Tuning an antibody against a Bacteroidota cytochrome c domain

The target, a cytochrome c domain-containing protein from Bacteroidota: MFFGFNSAPPKVPDARQVKKSADAVRAGTKIYLDKCQICHDAQDIDMRKKSYTQMMPMLASMVDMEKLSKKEIDQVAAYVYSVSKK

The starting binder, an antibody Fv: VH: EVQLVESGGGLVQPGGSLRLSCAASGFTFSNYNMHWVRQAPGKGLEWVASIDPDDGDTSYADSVKGRFTISADTSKNTAYLQMNSLRAEDTAVYYCARGFPLSPDGEILLYWGQGTLVTVSS VL: DIQMTQSPSSLSASVGDRVTITCRASQSIGDDLAWYQQKPGKAPKLLIYSASSLYSGVPSRFSGSRSGTDFTLTISSLQPEDFATYYCQQSRNGRATFGQGTKVEIK

Backbone model:
């Protein structure tokens, strides 16, 4: 009998841990457009109408699907945080 | 795949009216700002109007305020541009485009339709 | 509203030349500037976003930079397929503003 899904903490940073520097946002934007756009279209969420915390499950799914490195995950999270509802 | 298809262009007399449509598919329509951008023959791109289909928030270029109305019907995945009191200088190819957010305040126009021609002439 | 002043309005260059096109924003827009290429009869295509980031599939001979409110598109070695008109664009709060365009002609 499997447990139904992963109960571990999310692999993505929470809102307090997210890098907020312009360099992290710029790098994360590029990763998102280069690697995650197809996945984003399939999940199609208005990021500006959701808080970062509400976006975290989608982000965790995307970074796992695209097999992003830890550095890339931090950078994509910076981008998603930067466009999310505050 | 994201697709945007404009329609409704044609020949109209000065002072006349015309409604353009932008049929959208391949994405959730209410999640993105929609834009109209026009290009007069031999001229550059001019932004015309935008709408957030979720809350109906709109913006207009000064050149069209009071004459043009952008709207959206989320049940039909379609944006509209109602153009009234048309002038010769409104002659252009009209494109619709979908916004994509890059920052809190900024977006790019990543997806564009093929354009529809509006000719305002006596 | 934010105005974008683009220069030059046209230029002619030979294959292999370095081409530079500039835009100036009337007020600060940070890095919120994109460059588009448009060929006759076609919708514009994105080249550069966030002032300096190259869109996927765009050749590396294209680059963008910013100094304050001055933005530059550079083509390091012009190719025959780069004959087109180029536009800068910003958008803030649901608005967009284009430069007037730069027509690049191959000698």
């Amino acid at each position: 009998m499997f447990f139904g899904f992963n109960s571990a903490p999310p692999k993505v940073p929470d809102a307090r841990q997210v890098k907020k520097s312009a360099d992290a946002v710029r790098a994360g934007t590029k990763i998102y457009l280069d690697k995650c756009q197809i996945c984003h279209d399939a999940q199609d969420i208005d990021m500006r109408k959701k808080s970062y915390t509400q976006m975290m499950p989608m982000l965790a799914s995307m970074v796992d699907m695209e097999k992003l490195s830890k550095k890339e995950i931090d950078q994509v999270a910076a981008y998603v945080y930067s466009v999310s509802k505050k | 795949e994201v697709q945007l298809v404009e329609s409704g262009g044609g020949l109209v007399q000065p002072g006349g009216s015309l409604r353009l449509s932008c049929a959208a598919s391949g994405f959730t329509f209410s999640n993105y700002n929609m834009h109209w951008v026009r290009q007069a023959p031999g001229k550059g791109l001019e932004w015309v109007a935008s709408i957030d289909p979720d809350d109906g928030d709109t913006s207009y270029a000064d050149s069209v305020k009071g004459r043009f109305t952008i709207s959206a019907d989320t049940s039909k995945n379609t944006a509209y541009l109602q153009m009234n009191s048309l002038r010769a200088e409104d002659t252009a190819v009209y494109y619709c485009a979908r916004g994509f957010p890059l920052s809190p305040d900024g977006e790019i126009l990543l997806y564009w339709g093929q354009g529809t021609l509006v000719t305002v002439s006596s | 509203d934010i105005q974008m002043t683009q220069s030059p309005s046209s230029l002619s260059a030979s294959v292999g030349d370095r081409v530079t096109i500039t835009c100036r924003a009337s007020q600060s827009i940070g890095d919120d500037l994109a460059w588009y290429q448009q060929k006759p009869g076609k919708a514009p295509k994105l080249l550069i976003y966030s002032a300096s980031s190259l869109y996927s599939g765009v050749p590396s001979r294209f680059s963008g930079s910013r100094s304050g409110t001055d933005f530059t598109l550079t083509i390091s070695s012009l190719q025959p397929e780069d004959f087109a008109t180029y536009y800068c664009q910003q958008s803030r709060n649901g608005r967009a503003t284009f430069g007037q365009g730069t027509k690049v002609e191959i000698k």

Binder residues carry H: or L: for the heavy or light chain, numbered sequentially along each chain rather than by an antibody scheme. Unprefixed residues are the target's. Nothing here is measured in a lab: every structure and outcome is a computed prediction.

The site is mostly helical. One face presents Arg26, Tyr32, Leu33 and Gln37, a charged stretch runs from Asp41 to Lys49, and a helix bearing Tyr79 leads into the tail ending at Lys86. Each mutant is compared with the baseline, the best design so far.

Given serine in place of H:Asp54 and tyrosine in place of L:Leu54, predicted binding stays about level. A salt bridge to Lys49 and a backbone hydrogen bond to Lys30 go, while H:Phe100 gains packing on Gln37. Two other aspartates pair with Lys49 at the start, which may cushion the loss. The baseline stands.

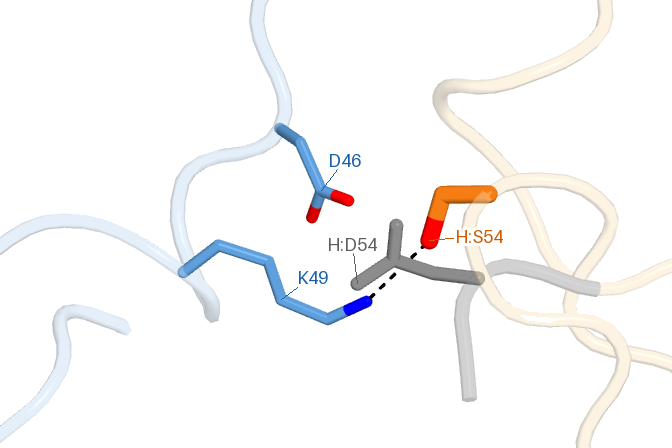
Serine in place of H:Asp54 near Asp46 and Lys49, with the old side chain gray, the new one orange and target residues blue. These views use one predicted model apiece and draw its polar contacts as dashes; some don't hold up in repeat predictions, and the text doesn't count them.

When arginine in place of H:Pro104 is modeled, the complex is stabilized. Proline only grazes Ser82. Arginine hydrogen-bonds to the backbone of Tyr81 and Ser84, packs along Ser82, Val83 and Lys86, and forms a backbone-to-backbone bond with Ser82. Its long, donor-rich side chain probably suits the exposed carbonyls where the helix ends. This becomes the baseline.

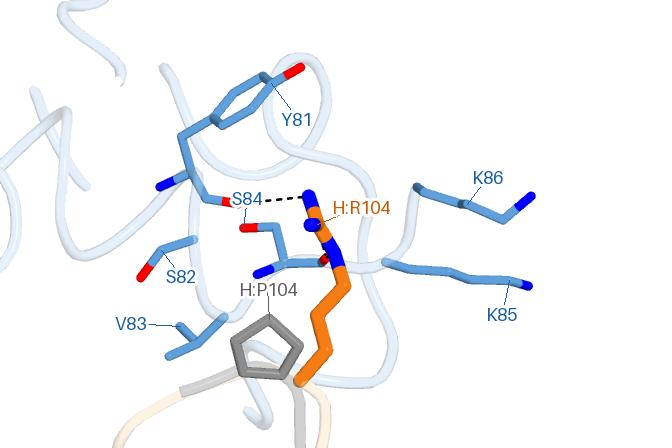
Arginine in place of H:Pro104, with Tyr81 through Lys86.

Leucine in place of H:Phe100 with arginine in place of H:Glu107 renders the binder far less sticky in the prediction. The mutant has no reliable pose, so only the old contacts are informative: the phenyl ring rests on Tyr32, Leu33, Gln37 and Tyr79, and the glutamate pairs with Arg48. Shrinking the ring or facing Arg48 with a like charge could each be costly.

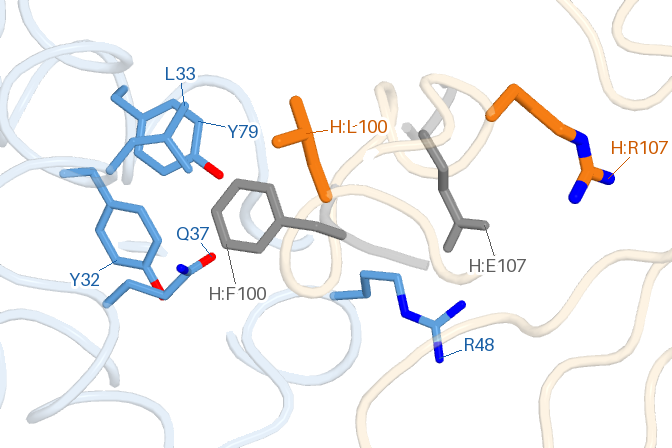
Leucine in place of H:Phe100 and arginine in place of H:Glu107, with Tyr32, Leu33, Gln37, Arg48 and Tyr79.

For glutamate in place of H:Asp55, arginine in place of L:Tyr49 and glycine in place of L:Ser52, the predicted verdict is much worse. Glutamate keeps the Lys49 salt bridge, and arginine still lies on Thr29 and Leu33 while bonding to the Arg26 backbone. Glycine gives up a faint touch on Arg26, and L:Leu54 loses its Lys30 bond. These modest shifts do not explain so large a fall.

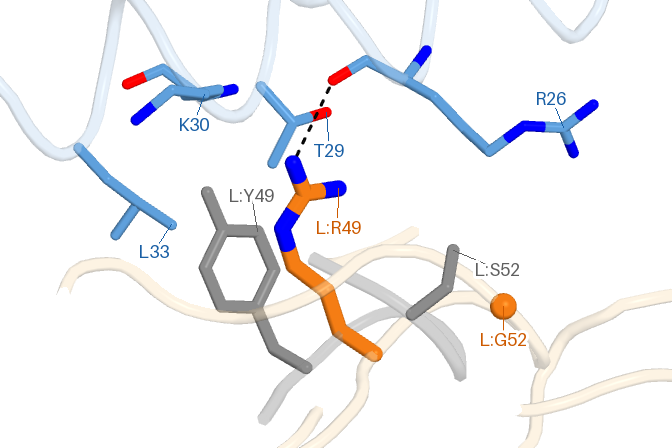
Arginine in place of L:Tyr49 and glycine in place of L:Ser52, with Arg26, Thr29, Lys30 and Leu33.

The model suggests that alanine in place of L:Tyr49 leaves affinity lower than before. Tyrosine covers Thr29 and Leu33, whereas alanine scarcely reaches Leu33. H:Phe100 also slips off Tyr79, though H:Leu110 picks up Gln37. This framework ring seems to supply useful cover for the helix.

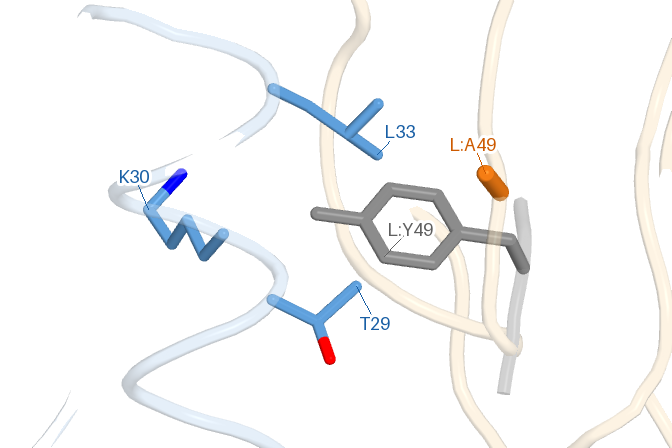
Alanine in place of L:Tyr49, with Thr29, Lys30 and Leu33.

Given aspartate in place of H:Asn33 and isoleucine in place of H:Arg104, predicted binding drops. Aspartate turns a hydrogen bond with Arg48 into a salt bridge, but isoleucine merely brushes Ser82 through Ser84. Its side chain cannot donate hydrogen bonds, making it the likelier cause.

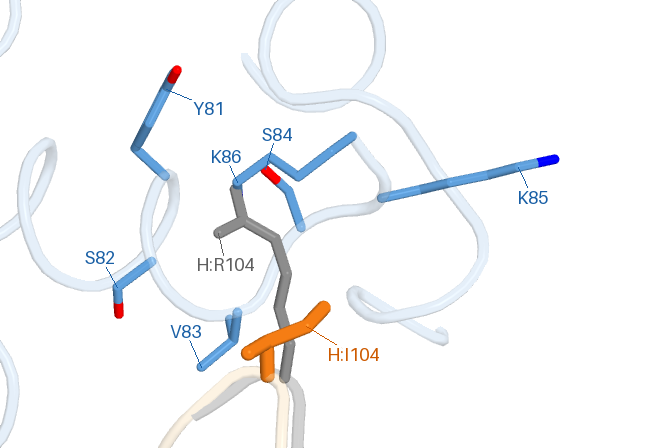
Isoleucine in place of H:Arg104, with Tyr81 through Lys86.

With aspartate in place of H:Asn33, methionine in place of H:Ile108 and valine in place of L:Ala96, the modeled complex is stabilized. The Arg48 salt bridge appears again, and flexible methionine reaches Leu33, where isoleucine has no lasting contact. Neither residue at L:96 holds on to the target. The credit cannot be divided, and all three enter the baseline.

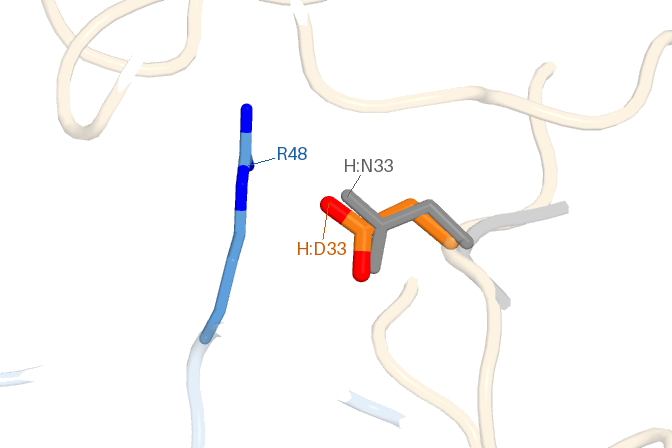
Aspartate in place of H:Asn33, with Arg48.

Isoleucine in place of H:Phe100 with aspartate in place of H:Arg104 makes for a far less sticky binder in the model. Isoleucine only skims the patch the ring covers. Aspartate loses all of arginine's contacts, even though it removes a like charge near Lys86. Backbone bonding may matter more here than charge matching.

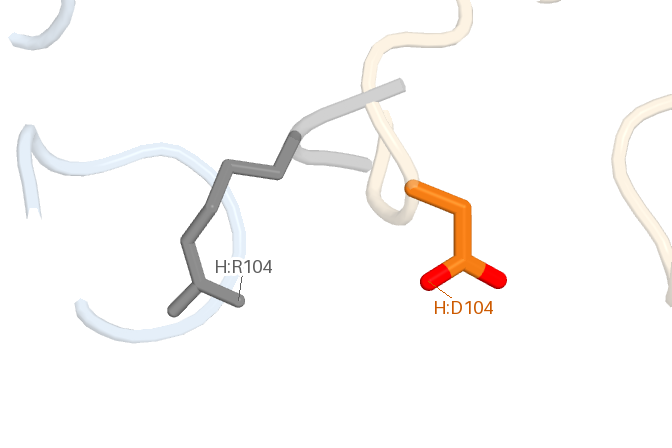
Aspartate in place of H:Arg104, with the old binder laid onto the new pose and no target residue near enough to draw.

In a word, the prediction for threonine in place of L:Tyr55 is worse. Neither residue keeps contact with the target, yet the distant salt bridge between H:Asp33 and Arg48 disappears. Tyrosine may support the binding loops indirectly, but the contacts do not show how.

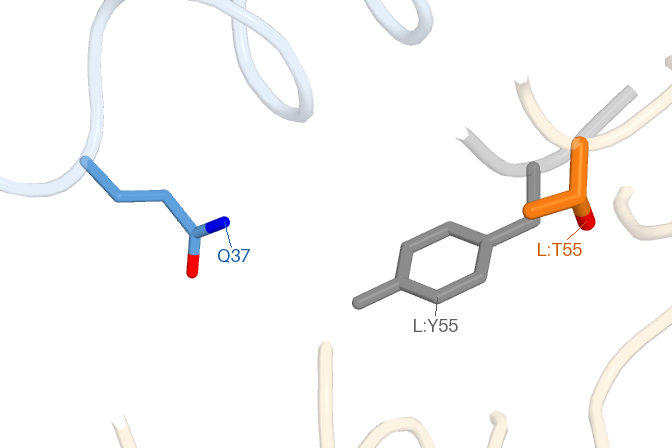
Threonine in place of L:Tyr55, with Gln37.

The model suggests that methionine in place of H:Phe100, valine in place of H:Glu107 and asparagine in place of L:Ser50 leave affinity far lower. Methionine keeps Tyr32 and Leu33 but misses Tyr79, valine forfeits the Arg48 salt bridge, and H:Arg104 loses its bonds to Tyr81 and Ser84. New polar contacts elsewhere, including a backbone bond from L:Asn50 to Arg26, evidently do not compensate.

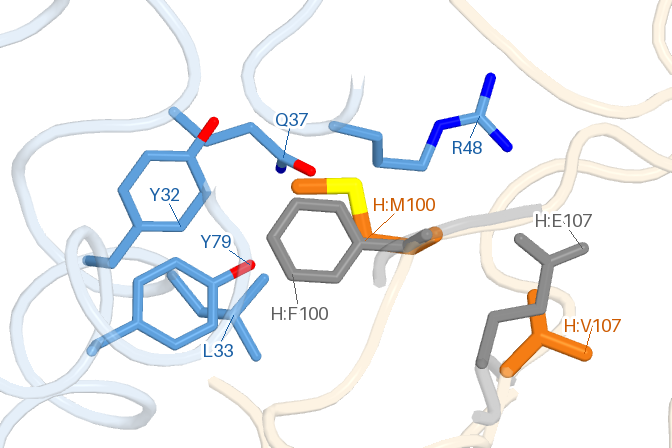
Methionine in place of H:Phe100 and valine in place of H:Glu107, with Tyr32, Leu33, Gln37, Arg48 and Tyr79.

Given arginine in place of H:Leu102, predicted binding drops sharply. Leucine sits lightly against Tyr79, Ser82 and Val83. The mutant gains a backbone bond to Ser82 and one from H:Tyr32 to His40, but H:Arg104 lets go of Tyr81. A long, charged side chain may fit poorly in this largely nonpolar corner.

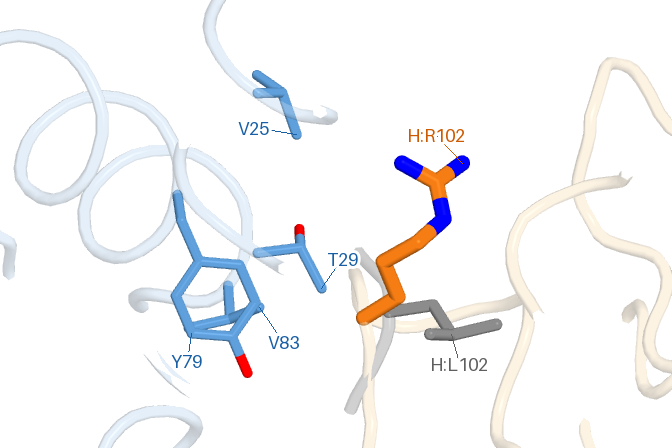
Arginine in place of H:Leu102, with Val25, Thr29, Tyr79 and Val83.

When valine is modeled in place of both H:Asp55 and H:Arg104, the complex is strongly destabilized. H:Val55 touches Lys49 but cannot pair with its charge, and H:Val104 retains only the backbone bond to Ser82. Both polar anchors are weakened together, so their shares are unknown.

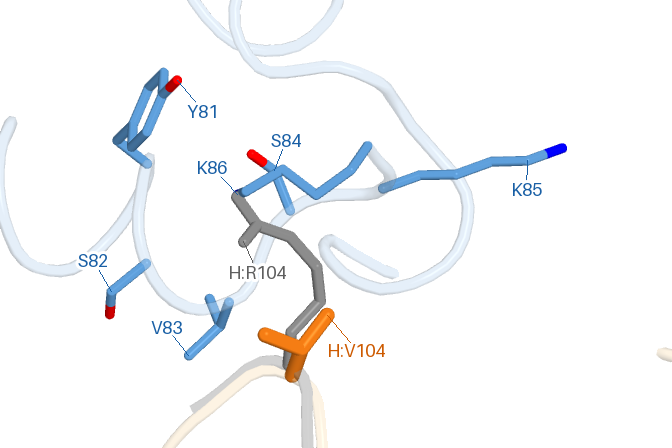
Valine in place of H:Arg104, with Tyr81 through Lys86.

Asparagine in place of H:Pro101 with glycine in place of L:Ser50 renders the binder far less sticky in the prediction. Proline nestles against Arg48 and Val83, its backbone bonded to Tyr79. Asparagine turns to His40, Ile45 and Asp46, while glycine trades slight contact with Arg26 and Thr29 for Leu33. The pose shifts and H:Arg104 loses its hydrogen bonds, perhaps because proline's rigidity holds the loop in register.

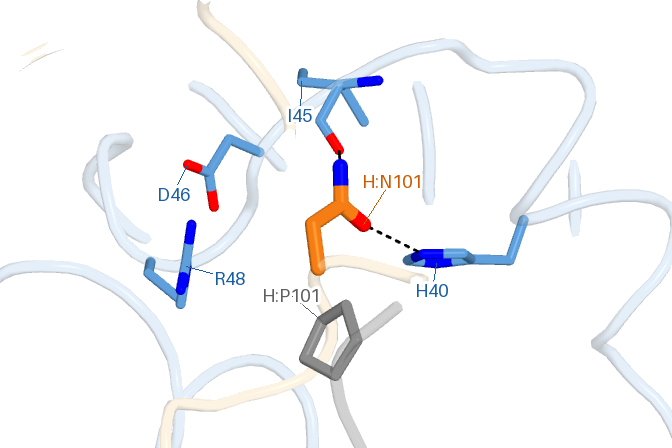
Asparagine in place of H:Pro101, with the old binder laid onto the new pose, near His40, Ile45, Asp46 and Arg48.

For alanine in place of H:Gly99 and glutamate in place of H:Asp105, the one-word prediction is better. Neither position has a steady target contact before or after. Instead, H:Phe27 gains packing on Asp41, and H:Thr28 bonds to the backbone of Asp41 and Gln43. A subtle change in loop shape may reseat the binder. Both replacements join the baseline.

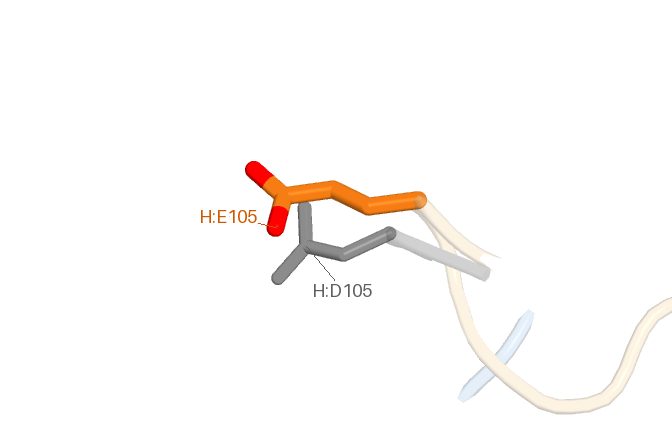
Glutamate in place of H:Asp105, with no target residue near enough to draw.

The model suggests that proline in place of H:Arg104 with alanine in place of L:Ser91 leaves affinity far lower. Proline touches only Ser82, and L:91 stays clear of the target either way. Contacts with Gln37 and Asp41 also fall away, although L:Leu54 regains Lys30. The result fits the earlier gain from arginine alone.

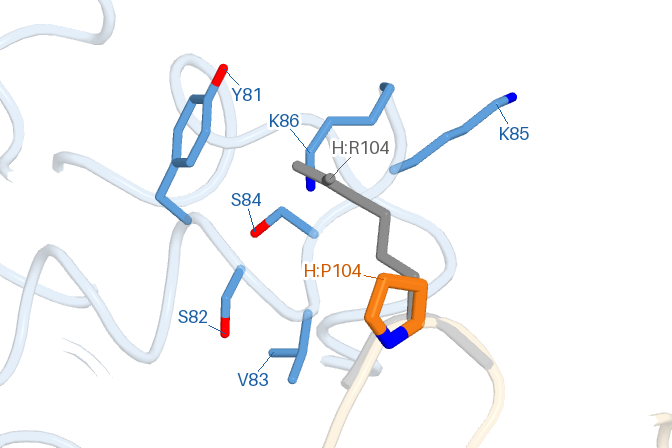
Proline in place of H:Arg104, with Tyr81 through Lys86.

The best design carries H:Asp33, H:Ala99, H:Arg104, H:Glu105, H:Met108 and L:Val96. It is predicted to bind far better than the start, with a confidently modeled interface.

Its sequence: VH: EVQLVESGGGLVQPGGSLRLSCAASGFTFSNYDMHWVRQAPGKGLEWVASIDPDDGDTSYADSVKGRFTISADTSKNTAYLQMNSLRAEDTAVYYCARAFPLSREGEMLLYWGQGTLVTVSS VL: DIQMTQSPSSLSASVGDRVTITCRASQSIGDDLAWYQQKPGKAPKLLIYSASSLYSGVPSRFSGSRSGTDFTLTISSLQPEDFATYYCQQSRNGRVTFGQGTKVEIK

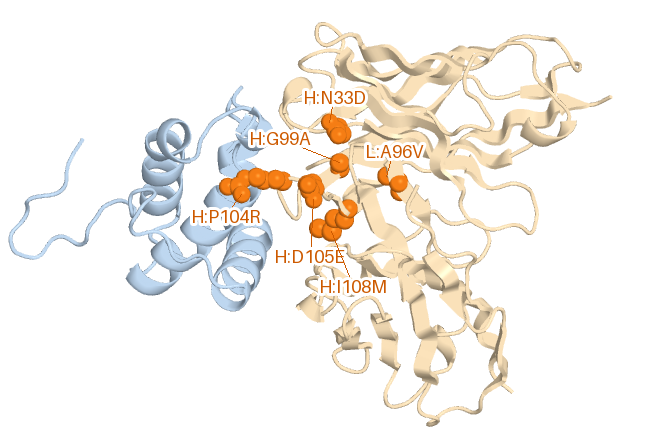
The final complex, with the target pale blue, the binder pale orange and side chains that differ from the start as orange spheres.

The predictions favor arginine at H:104 to hydrogen-bond the backbone around Tyr81 and Ser84, and an aromatic ring at L:49 over Thr29 and Leu33. They also favor keeping H:Phe100 against Tyr32, Leu33 and Tyr79, with H:Pro101 beside it, though those two are only changed alongside other positions. Acidic side chains at H:33, H:52 and H:55 meet Arg48 and Lys49, L:Asp31 meets Arg26, and H:Phe27 through H:Tyr32 hold the stretch from Asp41 to Ile45. H:Asp54 looks more expendable.

The predictions argue against short or nonpolar side chains at H:104, arginine at H:102, and trimming L:Tyr49 or L:Tyr55. Replacing H:Glu107 also looks risky, though it is never tested alone. Even positions that never touch the target deserve care, since changing them can move predicted binding either way.